# Engineering a nanobody against a Gemella DUF739 family protein

Target, a DUF739 family protein from Gemella: MKKIEFDYSKLKGRIKEKNLTLYEFSNLANIGRTALYAKLERNGEFTESEMFRICEVLDIPLKDVSSYFFTKVVR

Starting nanobody: QVQLQESGGGLVQAGGSLRLSCVASGRHARIVITVWFRQAPGKERKFVAAILSTRTEYAESVKGRFTISRDNAKNTVHLQMNSLKPEDTAVYYCHSVFSALREHYWGKGTQVTVSS

Predicted complex (target, then binder):
Amino acid sequence: MKKIEFDYSKLKGRIKEKNLTLYEFSNLANIGRTALYAKLERNGEFTESEMFRICEVLDIPLKDVSSYFFTKVVR
Amino acid sequence: QVQLQESGGGLVQAGGSLRLSCVASGRHARIVITVWFRQAPGKERKFVAAILSTRTEYAESVKGRFTISRDNAKNTVHLQMNSLKPEDTAVYYCHSVFSALREHYWGKGTQVTVSS
């Protein structure tokens, strides 16, 4: 079974739009720096509670959650 | 294999109510987030309501009239639609993401028609 790969470019861009470093964002989102890097750069997963918190921190409307967390990489 | 099925659509007079359901079926699929959209003929799909955990959001056009809720035990999301208007006429779609599959799915849609 092929593992689905997600593109987090939009999420990373939103972090930059909010003028946050990954260190600052990891603290606000309550996700360890190593874990955050693995999620963003090595096809990691966000939990429901992590996504809820991230949407609060980054001011992301729920209607847009799929574009931030569940955009498939097309190859 | 996971499937989403919308139900509860139909024809109703203006001022009436309908309750839509979006039911996930399949092996242990747990809904993470559900977004309801609607699409009138010839128009683009528009946001209606969303639920993630305990957080809900609504389009301004439906705020105060529609209520989204989630029943985790039944793996079901409901959209209670009150005070319906002809402008609410559309095909309503649920779009859900499931924790176990890291995938998102669209339902086939359910028609809601509000007569004046």

The site combines helical residues, including target E48, M51, F52, L62 and V65, with loop residues such as I4, E45 and F70. The nanobody's CDR1 and CDR2 mainly meet the helices, while CDR3 meets the loops. Numbering is sequential along each chain, not by an antibody scheme.

All structures and effects here come from computation, not experiment. Each variant is made from and compared with the reference, the best design so far. Replacements are always in the nanobody.

## 1. I33M + S53R + H104L

I33M + S53R + H104L gives essentially no change in predicted binding. M33 keeps the contact with target V65, and R53 adds target F52 to its contact with E48. L104 packs against target S66 and F70 but cannot make histidine's hydrogen bond to the F70 backbone. Gains and losses may cancel, and the starting design remains the reference.

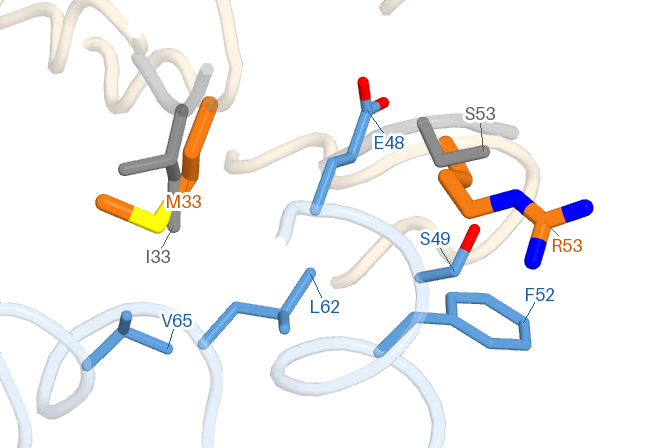
S53R and I33M beside target E48, F52 and V65, with old side chains gray, new ones orange and target residues blue. Dashes in these pictures mark polar contacts in a single prediction; the description keeps to bonds found in a majority of the models.

## 2. S53L + E57D

After S53L + E57D, modelled binding moves upward. L53 keeps target E48 and reaches F52, whose aromatic ring suits a nonpolar neighbor. The shorter D57 gives up target P61 but retains the hydrogen bond to the L62 backbone. Either replacement could be responsible, and both are carried forward.

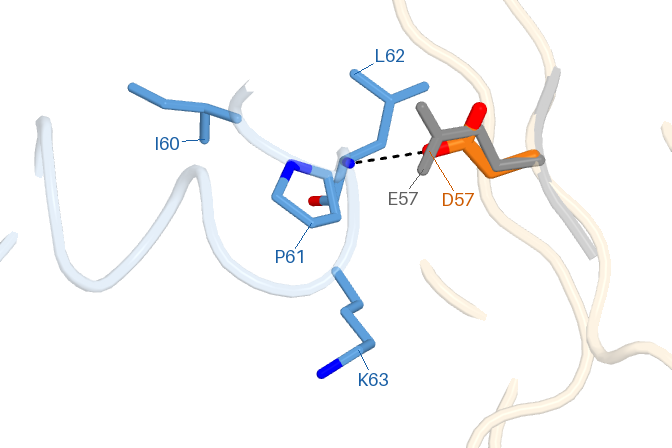
E57D beside target I60, P61, L62 and K63.

## 3. L53R + E103S

Applied to the reference, L53R + E103S is predicted to disfavor binding. R53 still meets target E48 and F52 and adds S49, but brings charge beside the ring. S103 loses the salt bridge to target K72 and most contact with I4. Both changes plausibly cost something.

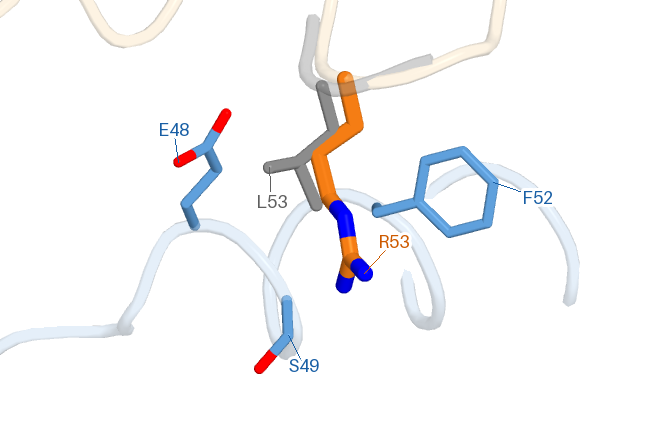
L53R beside target E48, S49 and F52.

## 4. V32I + I33L + E103H

For this binder, V32I + I33L + E103H is computed to be about neutral. I32 stays against target E48, while L33 keeps target V65 but loses L62. H103 trades the salt bridge with target K72 for a hydrogen bond and packing, and binder R102 gains a bond to the target F46 backbone. These may offset the losses; the reference stands.

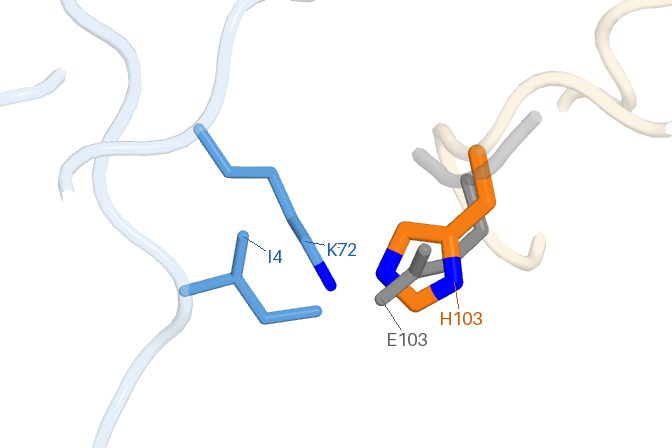
E103H beside target I4 and K72.

## 5. L52N + V97S

Introducing L52N + V97S greatly decreases predicted affinity. In the reference, L52 rests against target M51 and L62, and V97 against target F70. The variant cannot be placed reliably on the target, so its contacts are unknown, but making two hydrophobic contact residues polar is a likely cause.

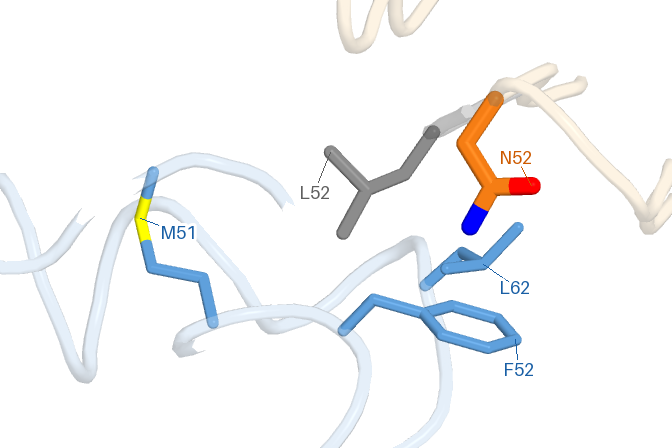
L52N with target M51, F52 and L62.

## 6. V32I + L53E

V32I + L53E gives a worse predicted binder. I32 adds contact with target F70, but E53 exchanges packing against target E48 and F52 for a hydrogen bond to S49. The glutamate is the likelier problem, since it removes nonpolar contact and brings negative charge near target E48.

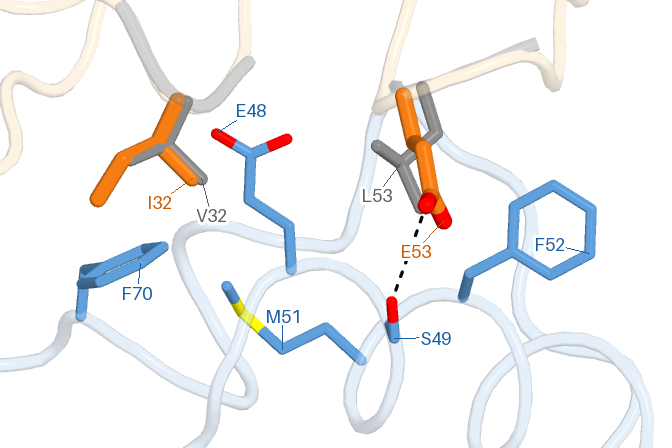
L53E and V32I beside target E48, S49, F52 and F70.

## 7. L101G + H104Q

Modelled binding rises after L101G + H104Q. Position 101 only grazes target I4 before and after. Q104 keeps the hydrogen bond to the target F70 backbone while shedding histidine's packing. Binder R102 gains a bond to the target F46 backbone but loses packing against E45, and binder R70 loses its salt bridge to target E48.

These mixed changes do not clearly explain the gain, though glycine may let CDR3 settle differently. Both replacements join the reference.

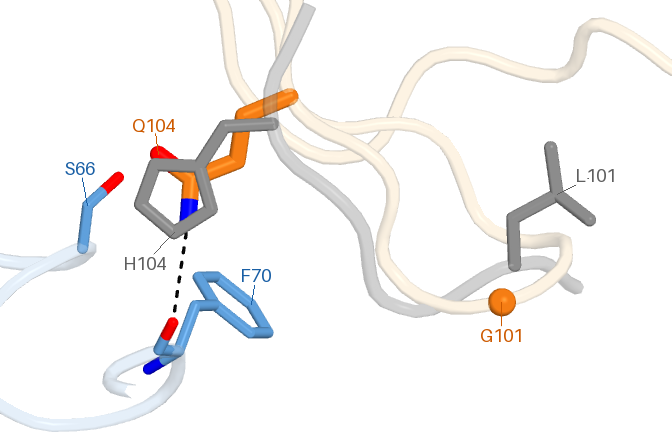
H104Q and L101G with target S66 and F70.

## 8. R55A + Q104M

R55A + Q104M is predicted to disfavor binding strongly, and no dependable complex emerges. Alanine removes an arginine that lies against target F52 and L62 and bonds to the I60 backbone. Methionine cannot reproduce glutamine's bond to the target F70 backbone. Either loss could be decisive.

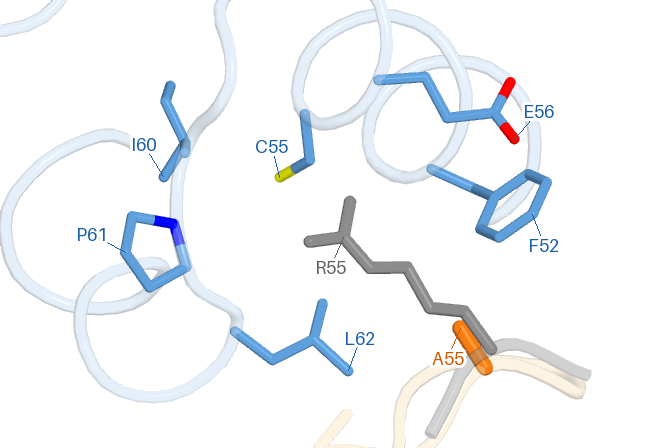
R55A with target F52, I60 and L62.

## 9. I33L + D57E

I33L + D57E hinders binding in the model. L33 loses target L62, while E57 regains target P61 and keeps its backbone bond. Binder R70 recovers its salt bridge, but binder R102 loses its bond to target F46. The extra reach at 57 brings no net benefit here, although the two replacements cannot be separated.

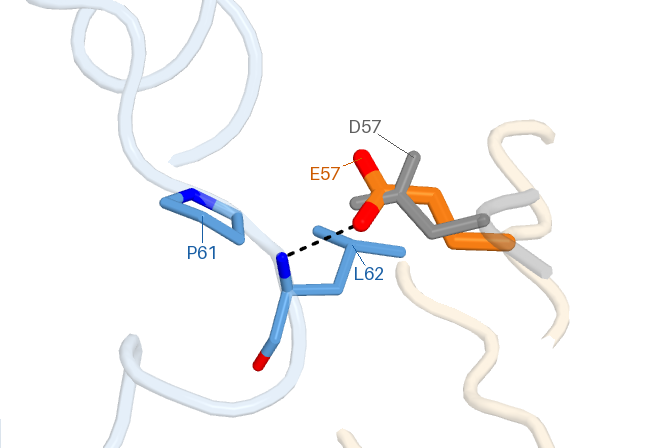
D57E beside target P61 and L62.

## 10. H28G + V32I + F98L

Introducing H28G + V32I + F98L increases predicted affinity. Positions 28 and 98 make no persistent target contact before or after, and I32 meets target E48 as valine does. Binder R102 regains packing against target E45. The contacts explain little, so an effect on loop shape is possible. All three replacements are carried forward.

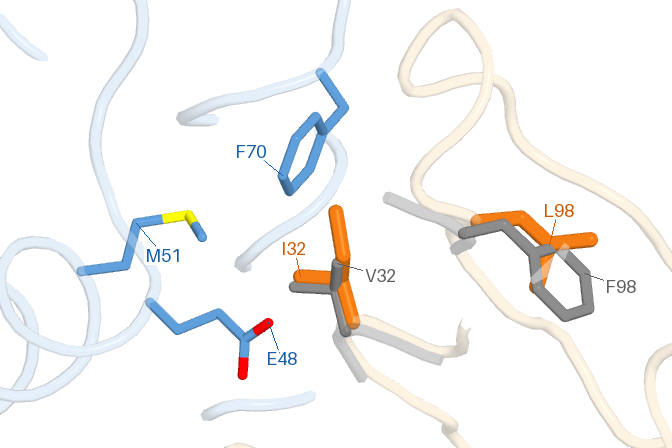
V32I and F98L with target E48, M51 and F70.

## 11. L52Q + H95Q + V97M

L52Q + H95Q + V97M gives a much worse predicted binder. Q52 keeps target L62 but shifts from M51 to F52, and binder D57 loses its backbone hydrogen bond. Position 95 remains marginal, while M97 adds target S66 to F70. A polar amide in the hydrophobic patch is a plausible cause.

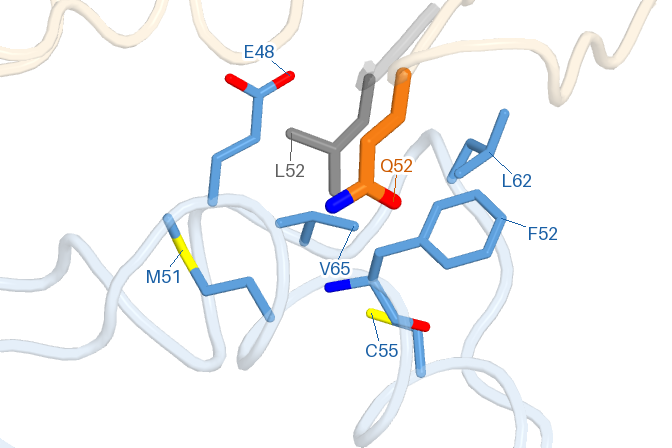
L52Q beside target M51, F52 and L62.

## 12. I33L + D57E + Q104E

After I33L + D57E + Q104E, modelled binding moves downward. L33 again loses target L62, and E57 again reaches target P61. E104 bonds to target S66 instead of the F70 backbone. Unlike glutamine, charged glutamate cannot donate a hydrogen bond, which may explain the switch.

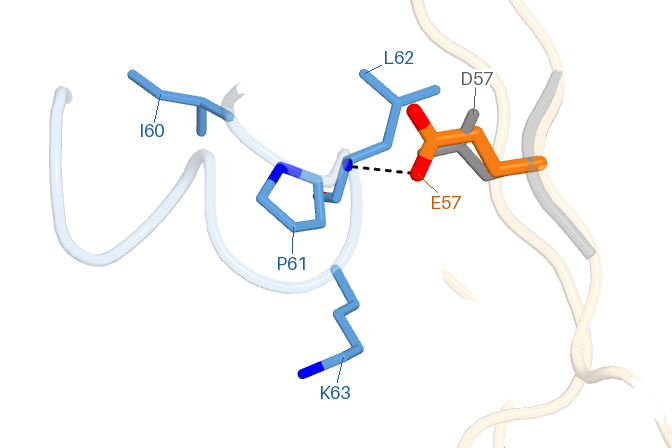
D57E with target I60, P61, L62 and K63.

## 13. R30H + V97L + Q104N

Applied to the reference, R30H + V97L + Q104N strongly disfavors predicted binding. H30 loses the salt bridge to target E48, while L97 keeps contact with target F70. N104 bonds to target S66 and may be too short to reach the F70 backbone. The two lost polar links probably contribute.

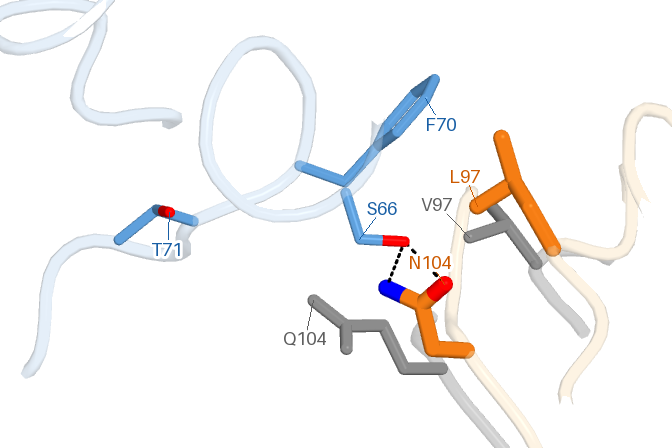
Q104N and V97L beside target S66, F70 and T71.

## 14. A29V + L53G

A29V + L53G is expected to hinder binding. Position 29 has no lasting target contact in either form. G53 gives up leucine's packing against target E48, S49 and F52, and binder R55 loses its hold on target I60 and L62. Removing the leucine appears to loosen neighboring contacts too.

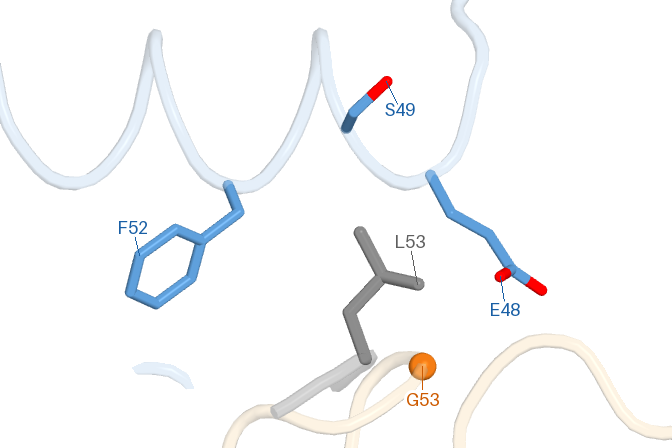
L53G beside target E48, S49 and F52.

## 15. L53R + D57E + Q104E

Introducing L53R + D57E + Q104E decreases computed affinity. R53 retains leucine's partners and adds a hydrogen bond to target S49, and E57 adds target P61. E104 again exchanges the target F70 backbone for S66. The added contacts apparently fail to compensate for that loss or for the new charges.

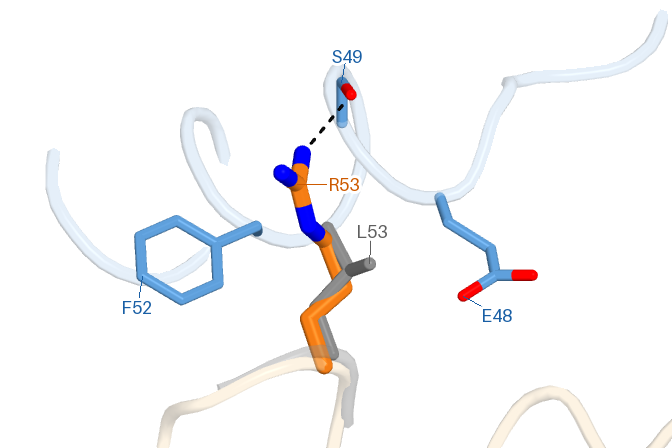
L53R with target E48, S49 and F52.

## 16. R30S + L52R + V97I

R30S + L52R + V97I yields a far weaker binder in the model. S30 loses the salt bridge to target E48; R52 forms one instead, but leaves target M51. I97 adds target V65 and S66. Binder L53 loses all its packing, suggesting that arginine at 52 displaces this part of CDR2.

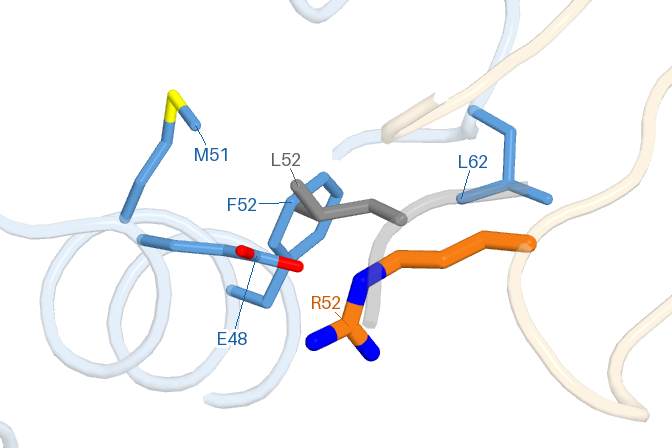
L52R beside target E48, M51, F52 and L62.

## 17. I33L + R102G

Modelled binding falls after I33L + R102G. G102 only brushes target F6 and F70, losing arginine's salt bridge to E45 and bond to the F46 backbone. L33 loses target L62. Since I33L also occurs in a neutral variant, the missing arginine is the likelier cause.

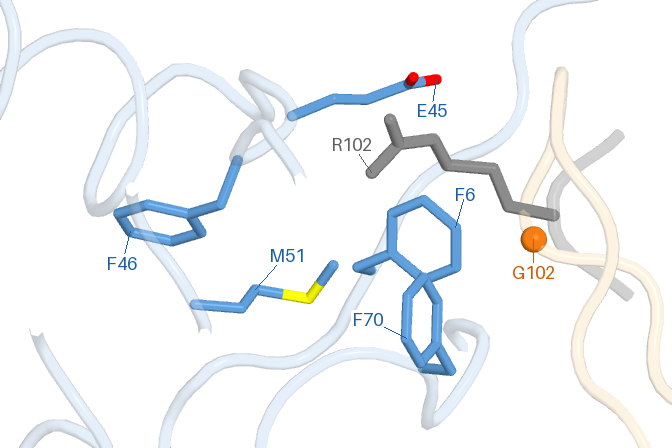
R102G beside target F6, E45, F46 and F70.

## 18. L52R + T54S + R55V

L52R + T54S + R55V is predicted to disfavor binding strongly. R52 trades target M51 and L62 for F52, and S54 loses a faint contact with that ring. V55 keeps target L62 but loses F52 and the I60 backbone bond. Binder L53 again loses its packing, consistent with a disrupted CDR2.

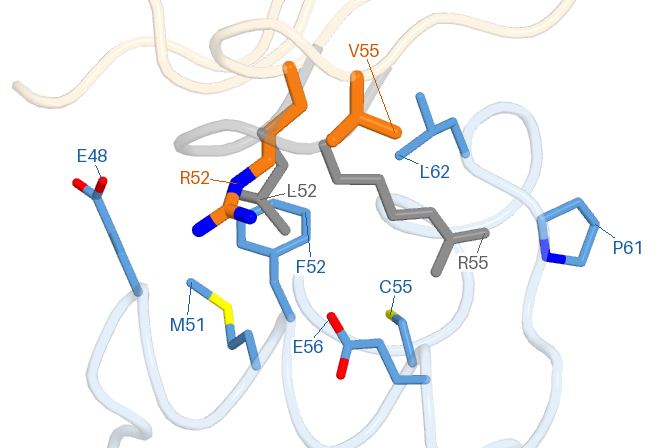
R55V and L52R beside target M51, F52 and L62.

## The final design and what the target favors

The best design is variant 10: QVQLQESGGGLVQAGGSLRLSCVASGRGARIIITVWFRQAPGKERKFVAAILLTRTDYAESVKGRFTISRDNAKNTVHLQMNSLKPEDTAVYYCHSVLSAGREQYWGKGTQVTVSS

It carries H28G + V32I + S53L + E57D + F98L + L101G + H104Q. Its interface is confidently modelled, and its predicted binding is far better than that of the starting nanobody.

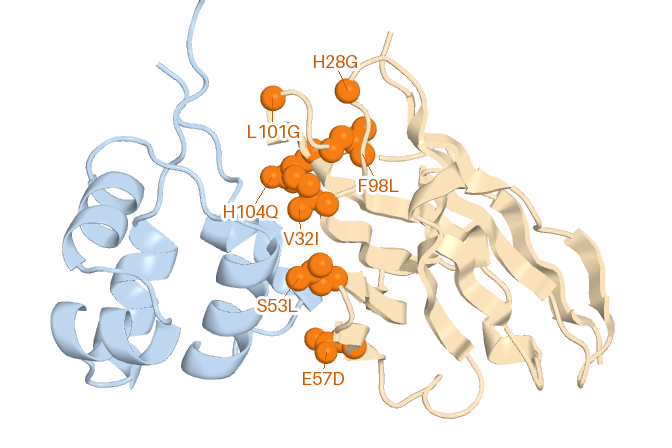
The final complex, with the target pale blue, the binder pale orange and side chains that differ from the start as orange spheres.

The predictions favor a nonpolar center: binder L52 against target M51 and L62, binder L53 against target F52, binder I33 against target L62 and V65, and binder V97 against target F70. Around it, they favor side chains that bond to the target backbone, with binder R55, D57, R102 and Q104 reaching target I60, L62, F46 and F70, respectively. Complementary charges complete the interface: binder R30 and R70 pair with target E48, binder R102 with target E45, and binder E103 with target K72.

Because replacements always come in groups, individual preferences remain inferences. The clearest warning is against polar or charged residues at binder position 52. The predictions also discourage charge or glycine at 53, glutamate at 57, replacing V97, and removing the arginines at 30, 55 or 102. At 104, they favor a side chain such as glutamine that can reach the target F70 backbone and donate a hydrogen bond.